Interviewer: The target is an S-adenosyl-L-methionine methyltransferase from Pseudomonadota, with this sequence: MSRLDSVIRRLQAQKLCLNYASKILSGRLVKNIVMFEIGLGNGRTYDHLLNLFPGYEIYAFDKQIQAHPNCIPDVDHRIVGDIRDTLPRAVARFKGQCVLAHIDIGSGDSDYNCMIAEFLGSCLKPVLAKDALIISDQPLNISECVSLKLPPGVQDGRYHMQHFTP

The starting minibinder is: NNMEEDFDREFPGAPPEYRELMLRFLQSFTGPPVDMYEAVVAFAKENSDLTEAEIAEMYADVQVFYMRMRWARRGGDFDELFDRNFGN

This is the structural model for those sequences.
Amino acid sequence: MSRLDSVIRRLQAQKLCLNYASKILSGRLVKNIVMFEIGLGNGRTYDHLLNLFPGYEIYAFDKQIQAHPNCIPDVDHRIVGDIRDTLPRAVARFKGQCVLAHIDIGSGDSDYNCMIAEFLGSCLKPVLAKDALIISDQPLNISECVSLKLPPGVQDGRYHMQHFTP
Amino acid sequence: NNMEEDFDREFPGAPPEYRELMLRFLQSFTGPPVDMYEAVVAFAKENSDLTEAEIAEMYADVQVFYMRMRWARRGGDFDELFDRNFGN
Repeated sequence: MSRLDSVIRRLQAQKLCLNYASKILSGRLVKNIVMFEIGLGNGRTYDHLLNLFPGYEIYAFDKQIQAHPNCIPDVDHRIVGDIRDTLPRAVARFKGQCVLAHIDIGSGDSDYNCMIAEFLGSCLKPVLAKDALIISDQPLNISECVSLKLPPGVQDGRYHMQHFTP
Repeated sequence: NNMEEDFDREFPGAPPEYRELMLRFLQSFTGPPVDMYEAVVAFAKENSDLTEAEIAEMYADVQVFYMRMRWARRGGDFDELFDRNFGN
């Protein structure tokens, strides 16, 4: 498998899973809900989320802003800092309000991936709304979450969708 | 004891009442980290007059500190591993 093929499959998984999430959430969205983009990177998936969910509050978490100029969140929607601090502190502002979290911060280090999944799951649970969706490059350890069947075209194990049913 | 020294290093300016509350919670918590927010809320309501916003900040302080201790028991350095993959 080429590096180009790997990138295409990752981008396809992201697009298909985010599109599927918009269909699941259609007709359900109400006031006082938010969405999280955890790991902004170059801003592609943040930009896609804005297109899928016009008029909704989407907050991007990253240590630094390195996104393409056309994909930079406005100042009120960027949460800049070390996620070890910014994510657990999000509870004060967003308790129970997050209906969608997209997470793209995994690495090739298995110890890191295990640790980050435990940390993210623990920090996200108190901000999740009932029936929230988690879309991530690794599954999170939240006992009230159920894995969803991925949309056609997404390779198993590449991406994960979880449904929060407390 | 090692927990108190570790706490004072992480939170060197903590008011004494807050320090005592935090250490009492940390010494009593036995659940998985994913249940910590609910445990902090219950504990703080029983043992303090903290507001909902202050309880959320207590949770944030406790969660990071607890994960450091938990990872350290596995022989690792939570900050080093995180910084290697995330912080830089």

Designer: All the structures and binding effects we discuss are computed predictions, and none is measured.

Interviewer: The first variant changes the binder's alanine 60 to glutamate and arginine 70 to methionine, both in helix 4. What happens?

Designer: It is predicted to bind far more weakly than the start. Glu60 keeps alanine's contact with the target's Arg89 but loses Pro88, and neutral Met70 gives up a salt bridge to the target's Glu118. The binder also shifts, and either mutation could be responsible.

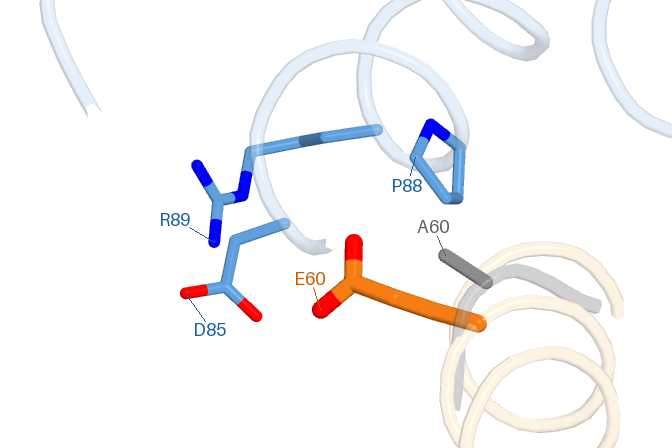
Alanine 60 to glutamate, with the old side chain gray, the new one orange, and target Asp85, Pro88 and Arg89 blue. The close-ups each come from a single predicted structure, whose polar contacts are dashed; only those that persist from model to model count as bonds in the text.

Interviewer: What about arginine 74 to asparagine with asparagine 85 to phenylalanine?

Designer: Predicted affinity is about unchanged. Position 74, in helix 4, has no lasting contact either way. In helix 5, the new ring keeps the target's Tyr112 and adds its Ser107 and Ile116, without evident benefit to the pair.

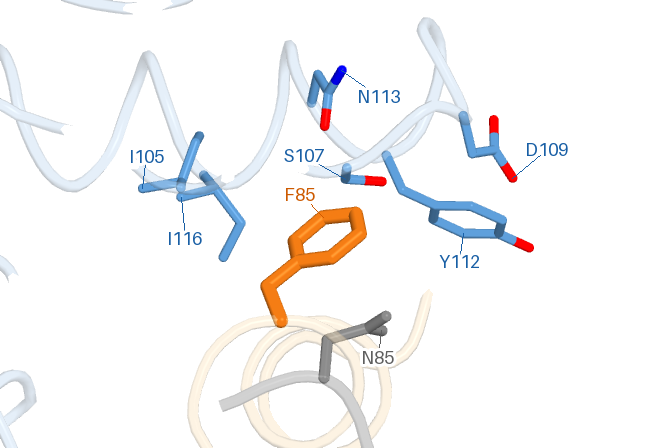
Asparagine 85 to phenylalanine, near target Ser107, Tyr112 and Ile116.

Interviewer: And tryptophan 71 to asparagine, in helix 4?

Designer: That is predicted to impair binding severely. Tryptophan rests against the target's Met115, whereas asparagine finds no stable partner, and the binder's helix 3 loses contacts too. A small polar group probably cannot replace that broad hydrophobic surface.

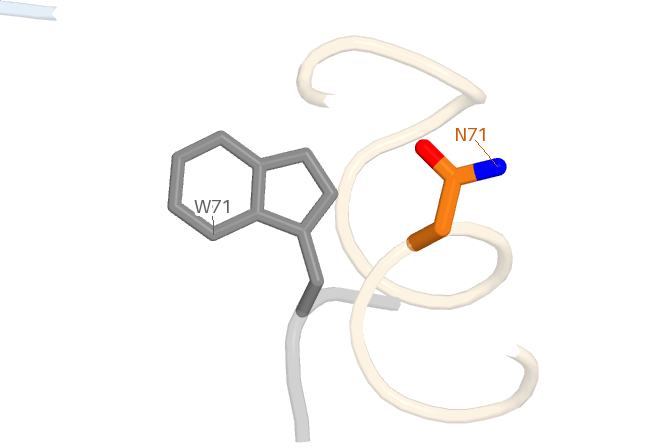
Tryptophan 71 to asparagine, with the old binder overlaid on the new pose.

Interviewer: How does phenylalanine 82 to lysine fare, in helix 5?

Designer: It ranks far worse. The ring lies against the target's Ile83, Arg84 and Ile116. With lysine, the binder moves, and this position makes only a backbone hydrogen bond to the target's Lys63. A charge seems poorly suited to sitting beside two isoleucines and an arginine.

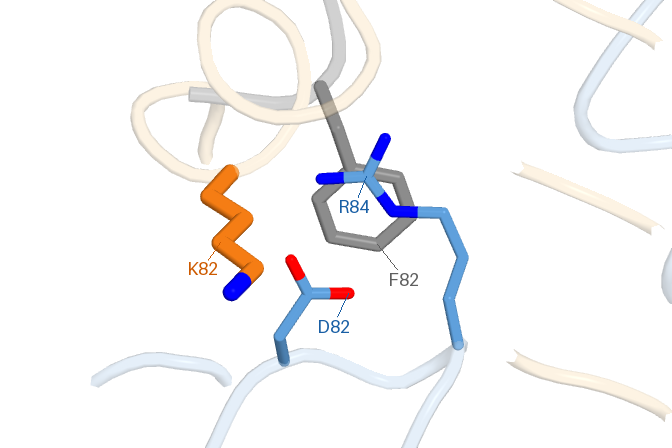
Phenylalanine 82 to lysine, overlaid on the new pose, with target Asp82 and Arg84.

Interviewer: Suppose helix 4 takes glutamate 57 to alanine and alanine 60 to phenylalanine.

Designer: Predicted affinity is lower. Ala57 loses the salt bridge to the target's Arg89, while Phe60 adds the target's Asp85 to its existing partners. Lost charge pairing or added bulk could be the cost; this variant cannot separate them.

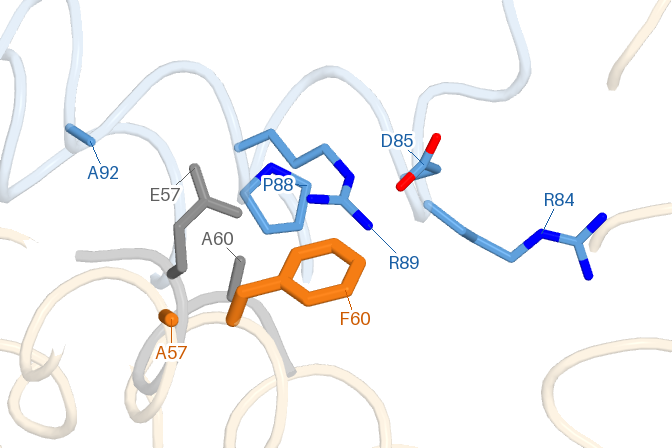
Alanine 60 to phenylalanine and glutamate 57 to alanine, near target Asp85, Pro88 and Arg89.

Interviewer: What comes of glutamate 52 to leucine with phenylalanine 82 to asparagine?

Designer: The pair is predicted to be very harmful, and the binder cannot be placed reliably. Glu52, in helix 4, only grazes the target's Lys95 beforehand, so I suspect the missing ring at 82, though it isn't isolated here.

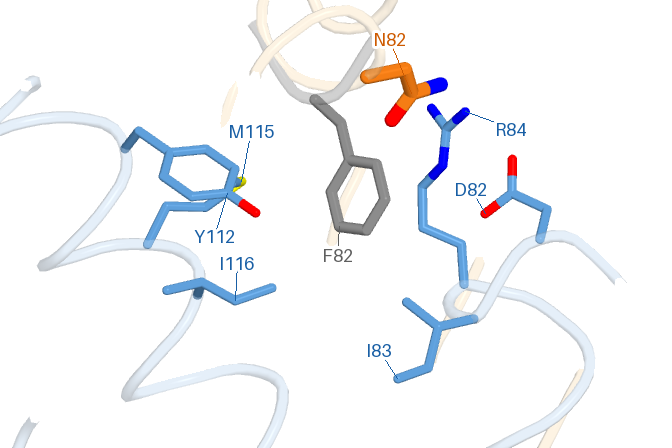
Phenylalanine 82 to asparagine, overlaid on the earlier pose, with target Ile83, Arg84 and Ile116.

Interviewer: And arginine 74 to phenylalanine alone?

Designer: It ranks about level with the start. The ring reaches the target's Asp111 and Met115, where arginine holds nothing steadily, but those extra contacts apparently add little.

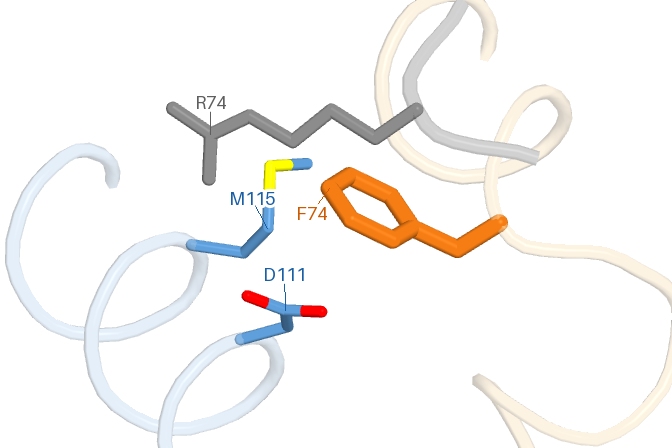
Arginine 74 to phenylalanine, overlaid on the new pose, with target Asp111 and Met115.

Interviewer: In helix 5, what do leucine 81 to phenylalanine and aspartate 83 to proline do?

Designer: They are predicted to impair binding greatly. The binder shifts, position 81 trades the target's Tyr112 for Arg84, and position 83 loses its salt bridge to that arginine. Proline lacks a backbone amide hydrogen, so it may also disturb the helix.

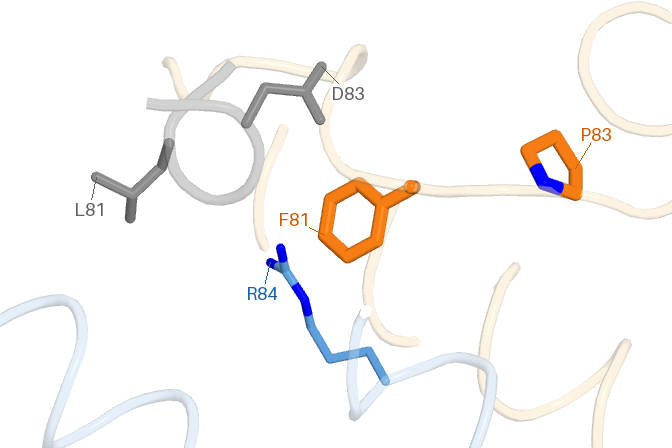
Leucine 81 to phenylalanine and aspartate 83 to proline, overlaid on the new pose, with target Arg84.

Interviewer: How about arginine 70 to tyrosine with asparagine 85 to tyrosine?

Designer: This variant is predicted to bind more tightly, and it replaces the start as the running best. Tyr70 gives up the salt bridge and only brushes the target's Glu118. Tyr85 keeps the target's Tyr112 and adds its Ser107 and Asp109. A ring with a hydroxyl plausibly suits that mixed aromatic and polar patch, but neither mutation can take sole credit.

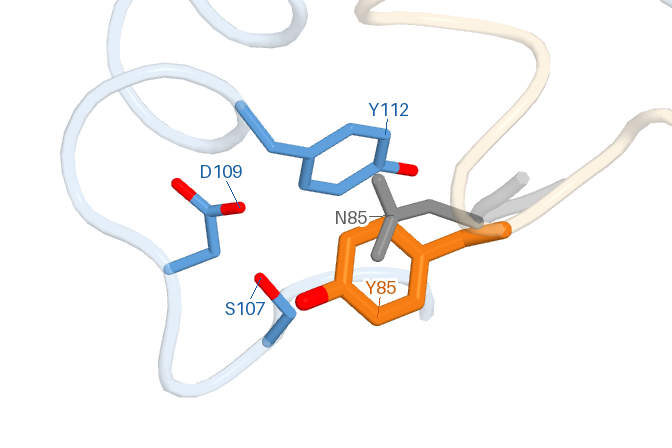
Asparagine 85 to tyrosine, near target Ser107, Asp109 and Tyr112.

Interviewer: With both tyrosines carried forward, what does arginine 74 to lysine do?

Designer: Predicted affinity is far lower. Arginine only skims the target's Cys114, while lysine forms a salt bridge with the target's Glu118. That looks favorable, so the contacts don't explain the result.

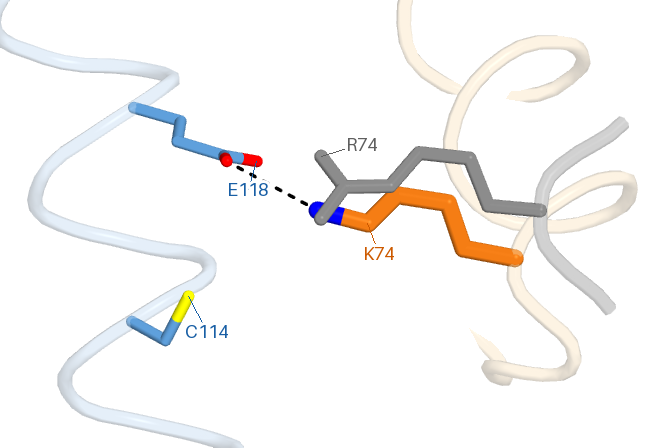
Arginine 74 to lysine, near target Cys114 and Glu118.

Interviewer: And arginine 74 to glutamate with tyrosine 85 to isoleucine?

Designer: Together they are predicted to be harmless, with no gain, so the running best stays. Glu74 has no steady partner, and Ile85 exchanges tyrosine's three contacts for the target's Ile116. That hydrophobic pairing may compensate, or the two mutations may offset each other.

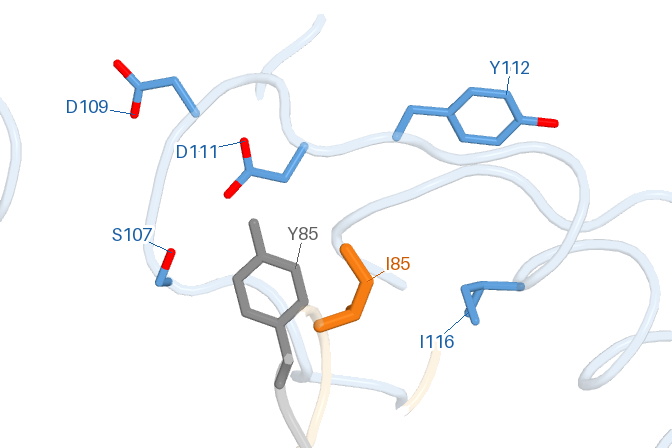
Tyrosine 85 to isoleucine, near target Ser107, Asp109, Tyr112 and Ile116.

Interviewer: What about phenylalanine 86 to tyrosine, in the loop after helix 5?

Designer: It is predicted to improve binding, and it joins the running best. Phenylalanine touches the target's Ile83 and Ile105. Tyrosine leaves Ile105, lies against the target's Lys63, Asp82 and Ile83, and hydrogen bonds to the target backbone at Gly81 and Ile83. Only a hydroxyl is added, so those bonds are the likely reason.

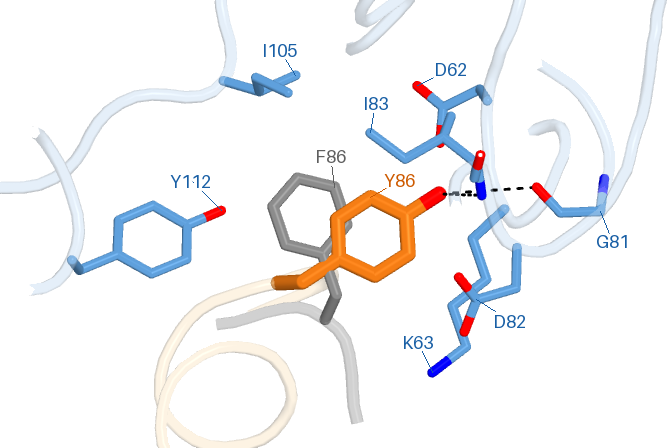
Phenylalanine 86 to tyrosine, near target Lys63, Gly81, Asp82 and Ile83.

Interviewer: From there, what follows from aspartate 61 to tryptophan and tyrosine 70 to asparagine, in helix 4?

Designer: The variant ranks worse. Asp61 forms a salt bridge with the target's Arg89, which tryptophan hardly reaches. Position 70 stays at the fringe of the target's Glu118 either way, so the lost bridge is a plausible but unproven cause.

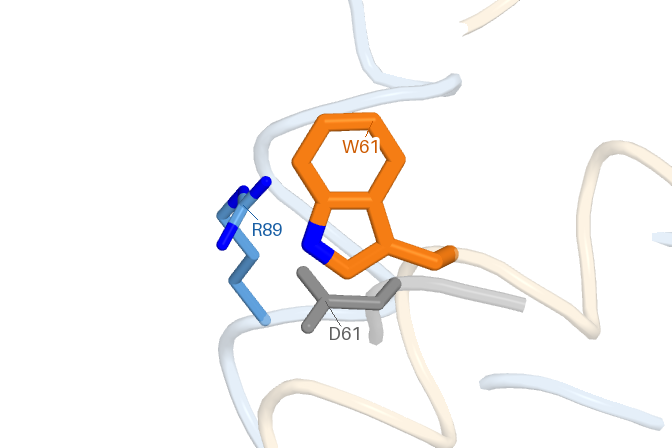
Aspartate 61 to tryptophan, beside target Arg89.

Interviewer: And methionine 67 to phenylalanine with phenylalanine 82 to tyrosine?

Designer: That variant is predicted to bind much more weakly. Phe67, in helix 4, keeps the target's Glu118 and Phe119 and adds Ser122. Tyr82 gains a hydrogen bond to the target's Ile83 backbone but loses its Met115, Ile116 and Phe119. The hydroxyl may draw the ring off that hydrophobic patch, although Phe67 could contribute.

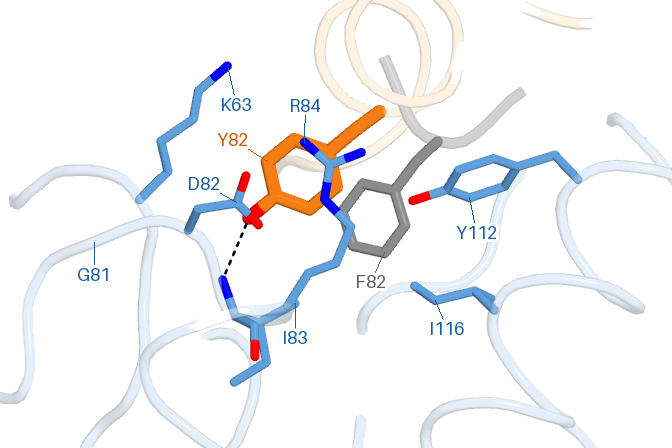
Phenylalanine 82 to tyrosine, near target Asp82, Ile83, Arg84 and Ile116.

Interviewer: How do valine 34 to isoleucine and tyrosine 59 to leucine compare with the running best?

Designer: Predicted affinity hardly moves, and neither is kept. In helix 3, Ile34 retains the target's Lys125 and Ile142 and adds Gly121. In helix 4, Leu59 keeps the target's Val91 but loses Pro88 and the hydrogen bonds to Ser122. Those bonds may be dispensable, or offset by gains elsewhere.

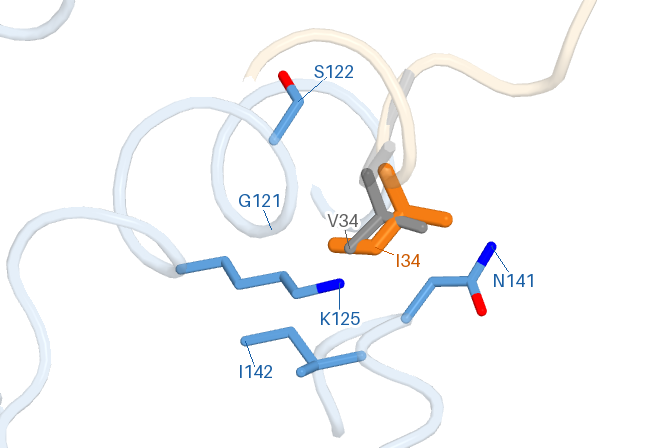
Valine 34 to isoleucine, near target Gly121, Lys125 and Ile142.

Interviewer: What does phenylalanine 82 to glutamine do?

Designer: It is predicted to be very harmful, leaving no trustworthy binding arrangement. In the running best, the ring touches the target's Ile83, Arg84, Met115, Ile116 and Phe119. A flexible polar amide presumably cannot fill that largely hydrophobic site.

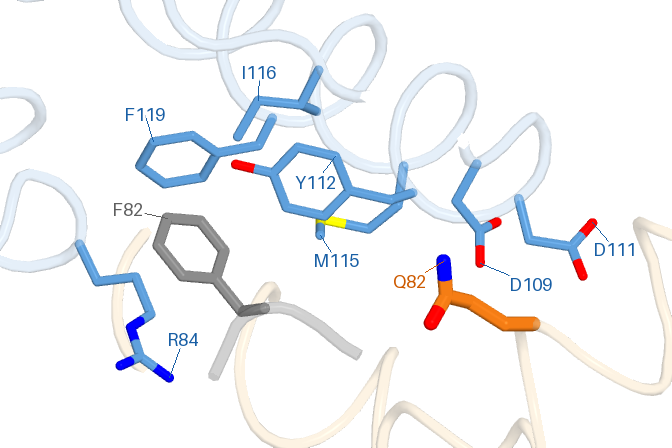
Phenylalanine 82 to glutamine, overlaid on the earlier pose, with target Arg84, Met115, Ile116 and Phe119.

Interviewer: And alanine 56 to valine with valine 64 to aspartate, in helix 4?

Designer: The pair ranks far worse, and the binder's placement is uncertain. Beforehand, Ala56 meets the target's Ala92, and Val64 the target's Arg84. Crowding at 56 or burying a charge at 64 might be responsible, but there are no reliable new contacts to judge from.

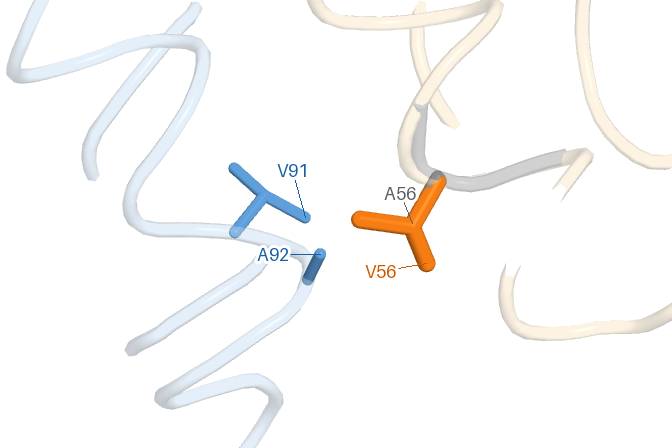
Alanine 56 to valine, overlaid on the earlier pose, with target Val91 and Ala92.

Interviewer: What about glutamine 63 to leucine, in the same helix?

Designer: It is predicted to be harmless, but brings no gain and isn't kept. Leucine preserves contact with the target's Pro88 and Phe119 while losing the hydrogen bond to its Ser122, suggesting that nonpolar contact can suffice here.

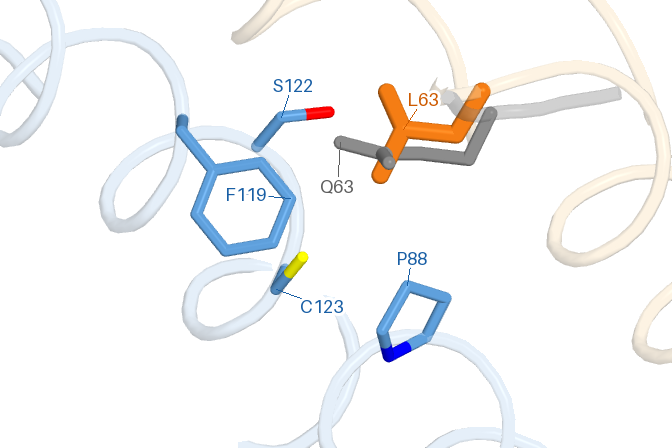
Glutamine 63 to leucine, near target Pro88, Phe119 and Ser122.

Interviewer: Which design is best overall?

Designer: The one carrying arginine 70 to tyrosine, asparagine 85 to tyrosine and phenylalanine 86 to tyrosine. It ranks far better than the start, with a confidently predicted interface. Its sequence is: NNMEEDFDREFPGAPPEYRELMLRFLQSFTGPPVDMYEAVVAFAKENSDLTEAEIAEMYADVQVFYMRMYWARRGGDFDELFDRYYGN

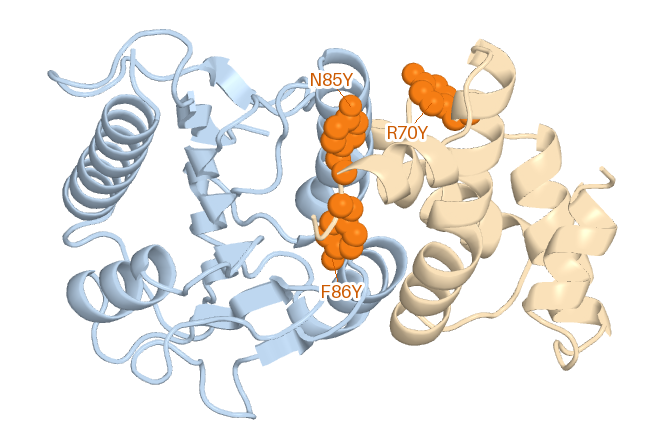
The final complex, with the target pale blue, the binder pale orange and the mutated side chains as orange spheres.

Interviewer: So what does this target want from a binder?

Designer: The predictions favor hydrophobic rings at the binder's positions 71 and 82: tryptophan against the target's Met115, and phenylalanine among its Ile83, Met115, Ile116 and Phe119. They favor tyrosine at 86, where a hydroxyl can reach the target backbone. Tyrosines at 70 and 85 are favored as a pair, with Tyr85 hydrogen bonding to the target's Asp109 in the final design.

That design also sets acids against the target's positive charges: binder Glu57 and Asp61 with target Arg89, binder Asp79 and Asp83 with target Arg84, and binder Asp35 with target Lys125. Small nonpolar residues seem preferable at binder positions 56, 60 and 64, though that evidence comes from paired mutations. Position 63 accepts leucine, and 74 tolerates several residues, but not lysine.

The predictions argue most clearly against polar replacements at 71 or 82, and more tentatively against proline in helix 5 or removing the acids that face the target's Arg89.